The target was a YafQ family toxin of a type II toxin-antitoxin system from Bacteroidales.

Target sequence: MKEIRKTSQFKKDYKRFKNDKEFIATLMGIVKLLAEGNQIPEEYNPHPLKGNWKNFMECHVENDTLLIWFDKENDRIELVRLGSHSELFGKGRKR

Starting nanobody, numbered sequentially: EVQLVESGGGVVQPGGSLRLSCVASRITVSDRSMAWYRQTPGNQRDWLATIGLFDVTAYADSVKGRFTVSRDNAKNTVYLQMNSLRPEDTALYYCRDKRENYWGQGTLVTVSS

Modelled complex:
């Protein structure tokens, strides 16, 4: 079972979702699959990122809500970002 | 193309129990976060319960302890076990995968003396 770590920015991103119990149930299911080293179903479109985000993974938790993580080879998953595509990529100032 | 068919509704006395079923086609319920909602006339649909990946569940405060969501992957079916029913539970009940833009016909539950 892999260790789950959360960046400071992920913790900030998470705050606006914390009271949405339905969303959190979906998110925690995905995070548990990551911790077990299991595949995320293709319906969530898991894939590696490109460009400035090389070596990061993303999936679609809901329609336009992305989870970004980094899978470290030392049995660690680092949750990096949670939010819409435009929030994470569209402005270019959020790193 | 995706179809979700709810059933198991009916008339029941206060304090009674019902089990609702939601049979899915064109999606695999074990690969989805599946949820139950209910609606009374003139009101928004209220979220009740979710069963997500890895069987992670969550419940609205109004039904926690009385309702249980589960699924049978071999039958591609999601269930809502409703216990200790109250007159205010009278509603049209829906199941849904939030990723699909689809609402079925629902199944009517009436809790009445």

All structures and binding effects were computed with a model, not measured.

## Trial 1: D31R

The binder's Asp31, in CDR1, lay against the target's Pro41, with its negative charge close to that of Glu43. Incorporating D31R was predicted to boost affinity, and the variant became the current lead. Arg31 kept the Pro41 contact and formed a salt bridge with Glu43. Relief of charge repulsion probably explained the gain.

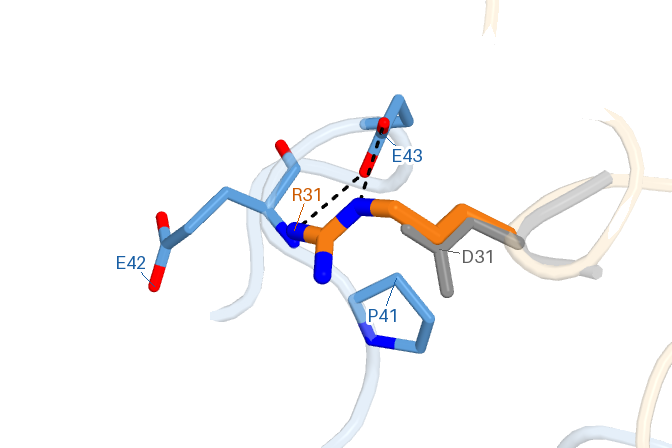
D31R beside target Pro41, Glu42 and Glu43, with the old side chain gray, the new one orange and target residues blue. In every panel, a dashed line is a polar contact in that particular model; the text follows the consensus of the predictions, so the two can differ.

## Trial 2: R31K, L53F, V56S

Arg31 paired with target Glu43. In CDR2, Leu53 nestled among the target's Gly29, Ile30, Leu33, Pro41 and Tyr44, while Val56 met Ala25, Met28, Gly29 and Lys32. With these swaps, the binder ended up binding far worse in the prediction. The model could not place it reliably, so no contacts could be read and no single swap blamed.

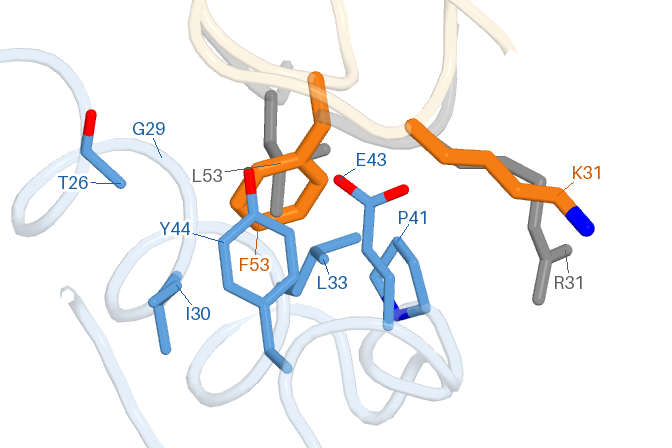
L53F and R31K with target Gly29, Leu33, Pro41, Glu43 and Tyr44.

## Trial 3: T28I, R31L, R99L

The binder's Thr28 had no steady contact, and Arg31 bridged to target Glu43. Arg99, in CDR3, touched the target's Tyr44 and hydrogen-bonded to the backbone of Glu43 and His60. Predicted binding after these swaps was weaker. Ile28 stayed uninvolved, Leu31 touched only Pro41, and Leu99 lay against Glu43 and Tyr44. The binder's Arg32 also lost its salt bridge to Glu43. The lost polar bonds may have mattered, but the cause was not isolated.

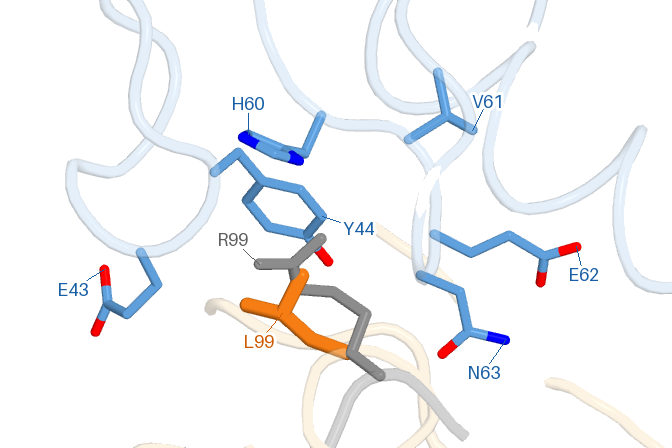
R99L with target Glu43, Tyr44, His60 and Glu62.

## Trial 4: N101G

The binder's Asn101, in CDR3, made no lasting contact with the target. The predicted verdict on N101G was a severely impaired binder. No reliable complex emerged, and the contacts offered no explanation.

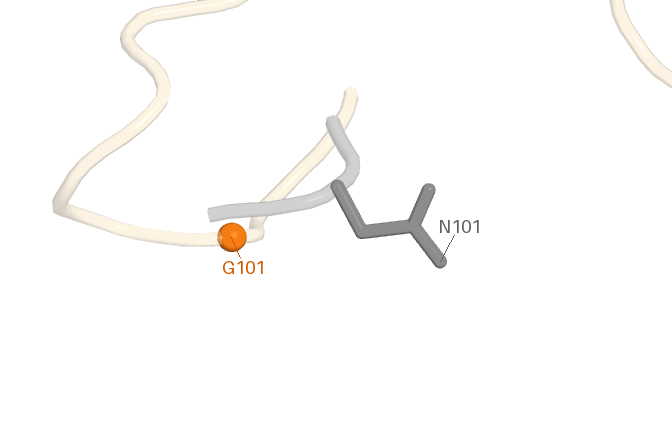
N101G, with no target residue close enough to be drawn.

## Trial 5: F54A

The binder's Phe54, in CDR2, rested on the target's Lys32 and Glu36. F54A was a predicted improvement on the current lead and replaced it. Ala54 touched Lys32 and Leu33 and made a backbone hydrogen bond to Lys32, though the binder's Val56 lost that lysine. Removing the ring probably let the loop settle closer to the helix.

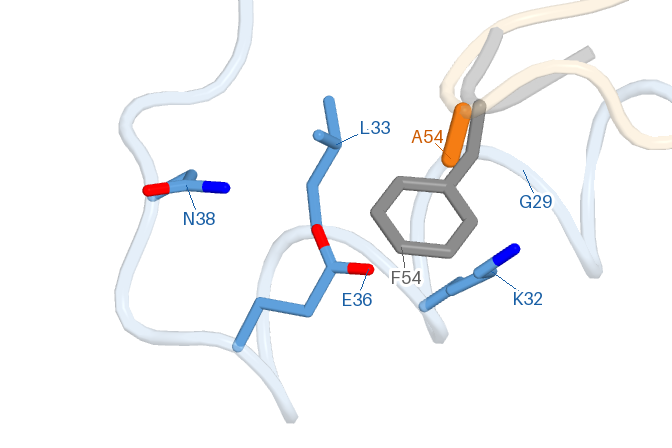
F54A with target Gly29, Lys32, Leu33 and Glu36.

## Trial 6: G52A

The binder's Gly52, also in CDR2, had no consistent partner. With the current lead as the baseline, G52A raised predicted affinity and was carried forward. The new methyl group reached the target's Ala25, and may have filled a small gap or stiffened the loop.

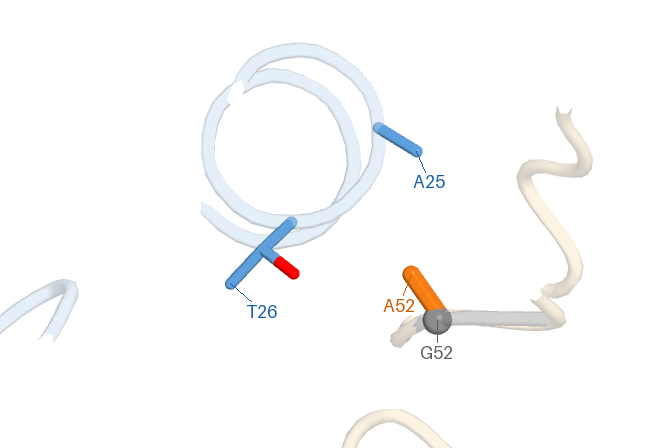
G52A with target Ala25 and Thr26.

## Trial 7: Y59W

The binder's Tyr59 only grazed the target's Lys21. Incorporating Y59W was not predicted to alter affinity appreciably, and it was not kept. Trp59 was just as marginal, suggesting that a larger ring had little to reach here.

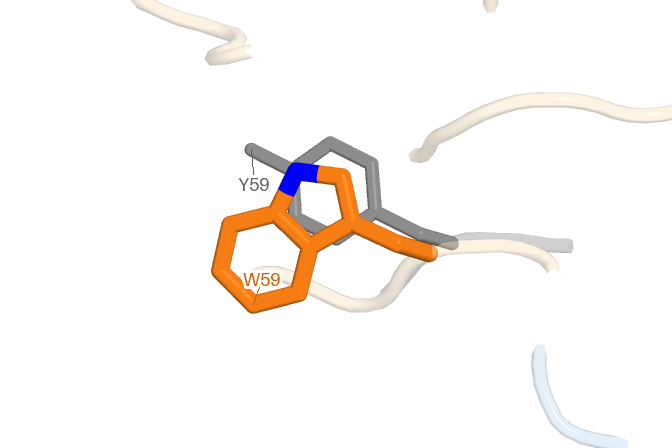
Y59W, with no target residue near enough to be shown.

## Trial 8: T28K, R31L, R99L

The binder's Thr28 was still free, Arg31 paired with target Glu43, and Arg99 engaged Glu43, Tyr44 and His60. This variant ended up binding about as well as before in the model, and the current lead stood. Lys28 found no partner, Leu31 touched Pro41 and Glu43, and Leu99 touched Glu43 and Tyr44. Nonpolar contact may have offset the lost polar bonds. Both residue 28 and the CDR2 background differed from trial 3, so the milder result could not be assigned to either.

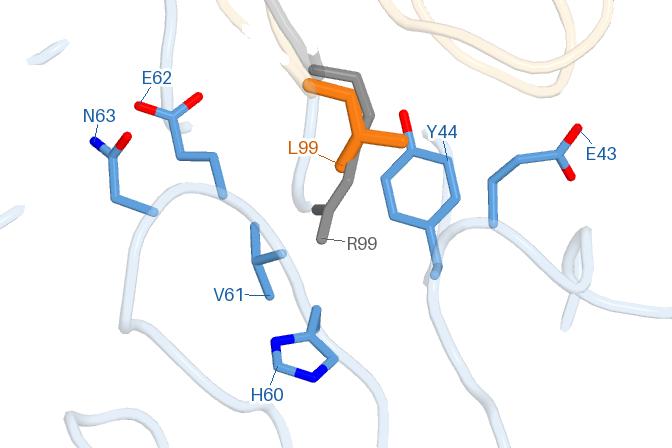
R99L with target Glu43, Tyr44, His60 and Val61.

## Trial 9: T57I, R99I, N101G

Neither Thr57 nor Asn101 of the binder held a steady contact, while Arg99 still bonded to the target's backbone and touched Tyr44. Predicted binding after these swaps was stronger, and all three entered the current lead. Ile99 lay against target Glu43 and Tyr44, whereas Ile57 and Gly101 remained uninvolved. The binder's Thr50 shifted from target Glu22 to Ala25, and its Lys98 lost a salt bridge to Glu62.

Ile99 was the only new residue at the interface, but no variant isolated its effect. N101G had been very damaging alone, so its effect apparently depended on the surrounding sequence.

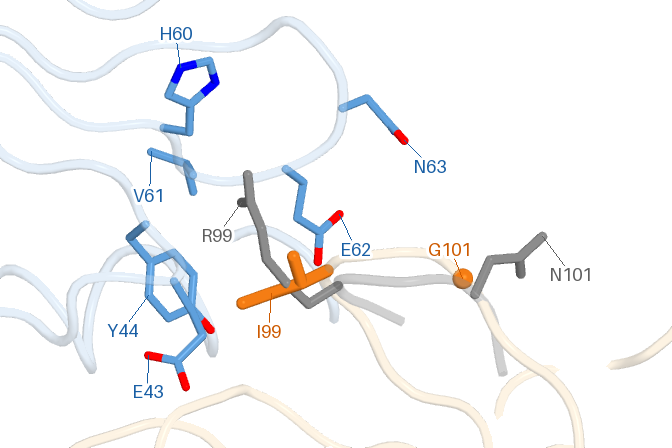
R99I and N101G with target Glu43, Tyr44, His60 and Glu62.

## Trial 10: L53Y

The binder's Leu53 sat among the target's Gly29, Leu33, Pro41 and Tyr44. For L53Y, the computed verdict was a greatly impaired binder. Tyr53 kept only Leu33 and Pro41, and the binder's Ala54 and Arg32 lost touch with target Leu33 and Tyr44, respectively. The ring was probably too bulky for this hollow and displaced its neighbors.

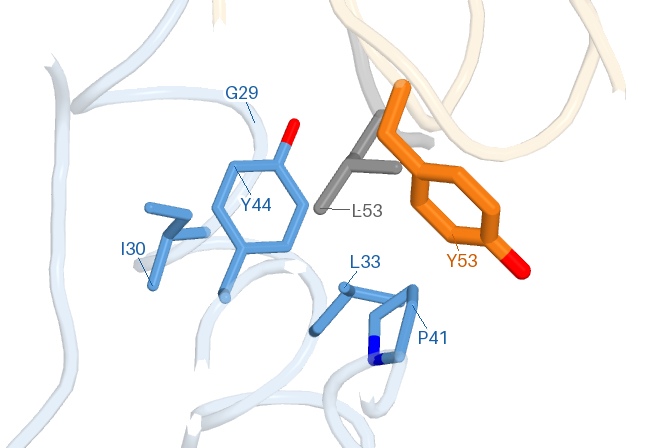
L53Y with target Gly29, Ile30, Leu33, Pro41 and Tyr44.

## Trial 11: S33T

The binder's Ser33, in CDR1, hydrogen-bonded to the target's Thr26 and made a backbone hydrogen bond with Tyr44. S33T brought no real predicted change from the current lead and was set aside. Thr33 preserved both bonds, suggesting that either small hydroxyl side chain could serve.

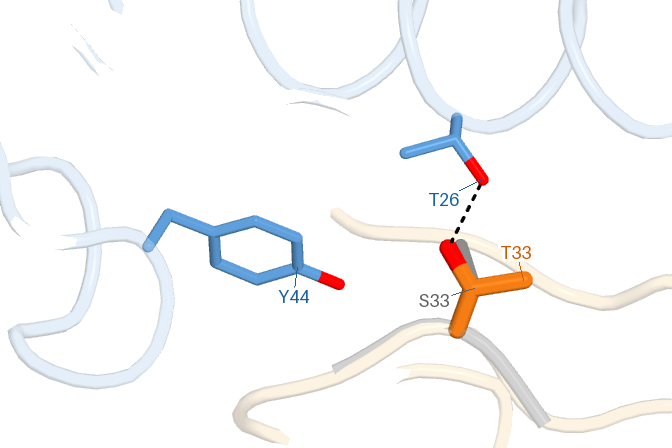
S33T with target Thr26 and Tyr44.

## Trial 12: R31L, K98S, I99L

The binder's Arg31 and Lys98 formed salt bridges with target Glu43 and Glu22, respectively, and Ile99 touched Glu43 and Tyr44. These swaps kept predicted affinity near baseline and were not adopted. Leu31 retained contact with Pro41 and Glu43, and Ser98 hydrogen-bonded to Glu22. Leu99 added contact with target Glu62 and a backbone hydrogen bond with Asn63. These gains may have balanced the lost salt bridges, including that between the binder's Asp61 and target Lys21.

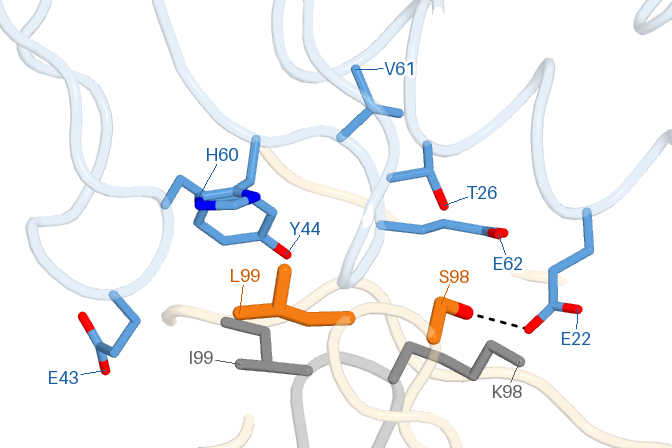
I99L and K98S with target Glu22, Glu43, Tyr44 and Glu62.

## Trial 13: R31L

The binder's Arg31 lay along target Pro41 and paired with Glu43. Incorporating R31L alone was predicted to leave affinity about the same, so arginine stayed. Leu31 touched both residues without a salt bridge. This suggested that the gain in trial 1 owed more to removing aspartate than to adding a positive charge.

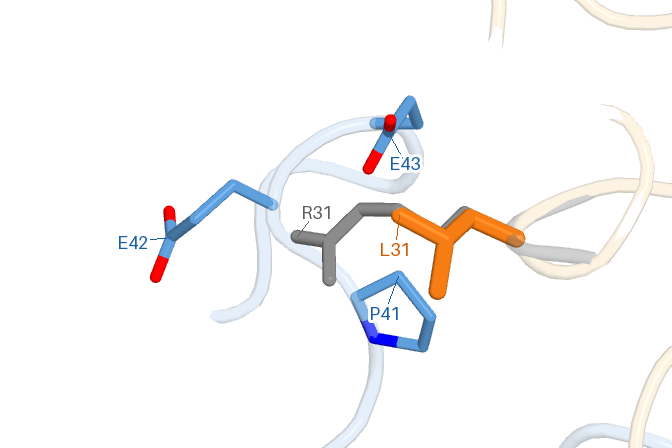
R31L with target Pro41, Glu42 and Glu43.

## Trial 14: R31F, R32Y, L53Q

The binder's Arg31 and Arg32 both bridged to target Glu43, with Arg32 also touching Tyr44, and Leu53 filled the hollow by Leu33. With these swaps, the modelled binder ended up binding much worse. Phe31 only brushed Pro41 and Tyr44, and Tyr32 touched Glu43 with no charge to pair. Gln53 hydrogen-bonded to Tyr44 but lost Pro41, while the binder's Ser33 lost its backbone bond to Tyr44. Both the missing charges and a polar group in the hollow could have contributed.

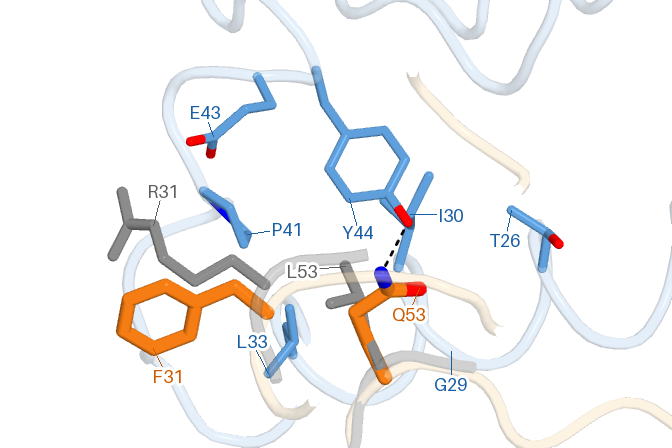
L53Q and R31F with target Gly29, Leu33, Pro41, Glu43 and Tyr44.

## Trial 15: L53F

The binder's Leu53 again started among target Gly29, Leu33, Pro41 and Tyr44. Predicted binding after L53F was far weaker. Phe53 kept all those contacts and added Ile30, but the binder's Arg32 lost its hold on Glu43 and Tyr44. As with tyrosine, the ring seemed to fit only at the expense of CDR1. This swap may also have contributed to the result of trial 2.

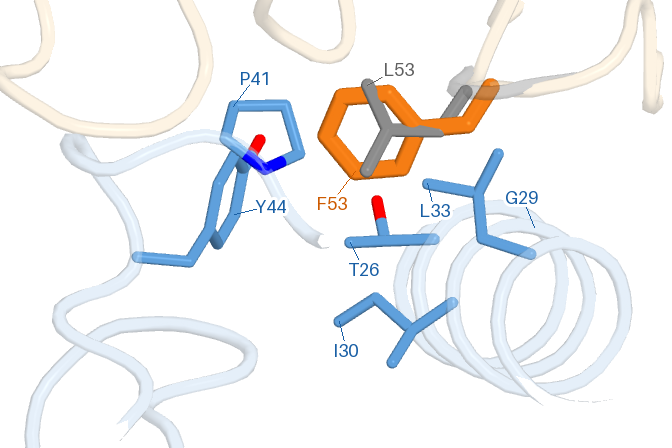
L53F with target Gly29, Ile30, Leu33, Pro41 and Tyr44.

## Trial 16: T50F, A54D, K98N

The binder's Thr50 touched target Ala25, Ala54 met Lys32 and Leu33, and Lys98 paired with Glu22. The predicted verdict was a badly impaired binder. The model found no dependable placement. Crowding by Phe50, or repulsion between Asp54 and target Glu36, was plausible but untested.

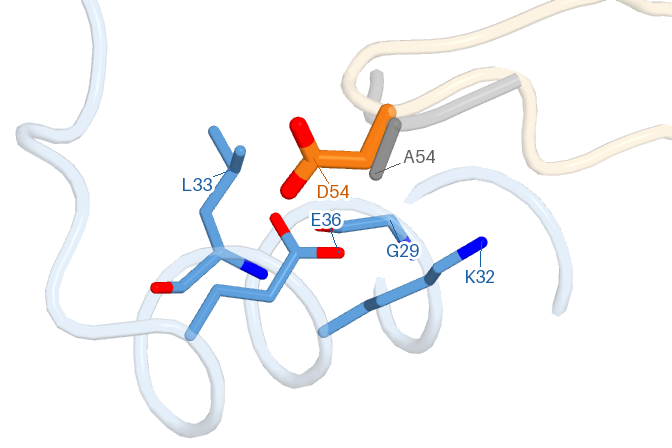
A54D, with the variant laid onto the earlier design's pose, beside target Gly29, Lys32, Leu33 and Glu36.

## Trial 17: A35P

The binder's Ala35 made only glancing contact with target Glu22. A35P showed essentially no predicted change from the current lead and was not retained. Pro35 remained peripheral, which probably explained the tolerance, although the binder's Lys98 gained a salt bridge to target Glu62.

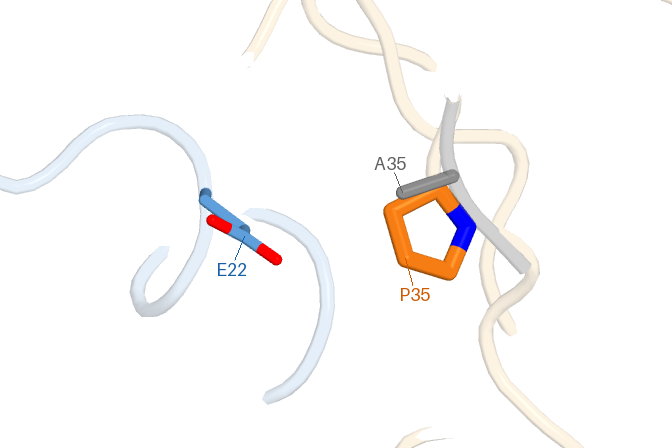
A35P with target Glu22.

## What the target wanted

The best design came from trial 9 and carried D31R, G52A, F54A, T57I, R99I and N101G. It was predicted to bind far better than the start, with a confidently modelled interface.

Final sequence: EVQLVESGGGVVQPGGSLRLSCVASRITVSRRSMAWYRQTPGNQRDWLATIALADVIAYADSVKGRFTVSRDNAKNTVYLQMNSLRPEDTALYYCRDKIEGYWGQGTLVTVSS

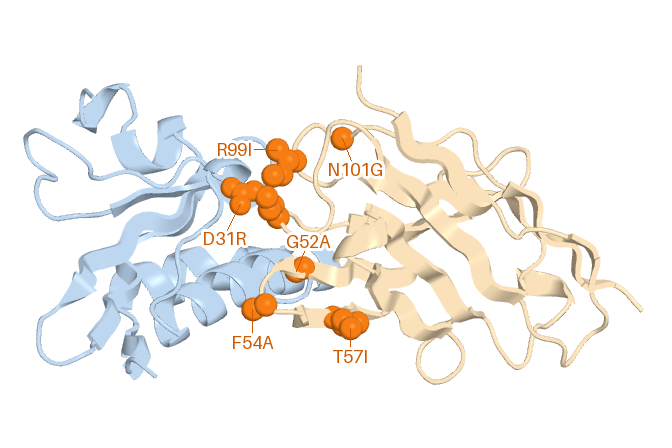
The final complex, with the target pale blue, the binder pale orange and side chains differing from the start as orange spheres.

The predictions favored a close-fitting CDR2 against the target's helical face from Ala25 to Leu33. That meant alanine at binder positions 52 and 54, with Thr50 and Val56 alongside. Leu53, in the hollow formed by target Gly29, Leu33, Pro41 and Tyr44, looked especially worth preserving: every variant that replaced it fared far worse.

Near target Glu43, the predictions favored arginine or leucine over aspartate at binder position 31. The best design also kept Arg32 for a salt bridge, a small hydroxyl side chain at 33 for target Thr26, and an aliphatic residue at 99 against Glu43 and Tyr44. The binder's Tyr37, Trp47, Asp61 and Lys98 held the target's Lys21 and Glu22, though none was tested alone.

The predictions argued against an acid at binder position 31, aromatic rings at 53 or 54, and assuming that Gly101 would be tolerated in another background. Swaps at the marginal positions 35 and 59 offered no predicted gain.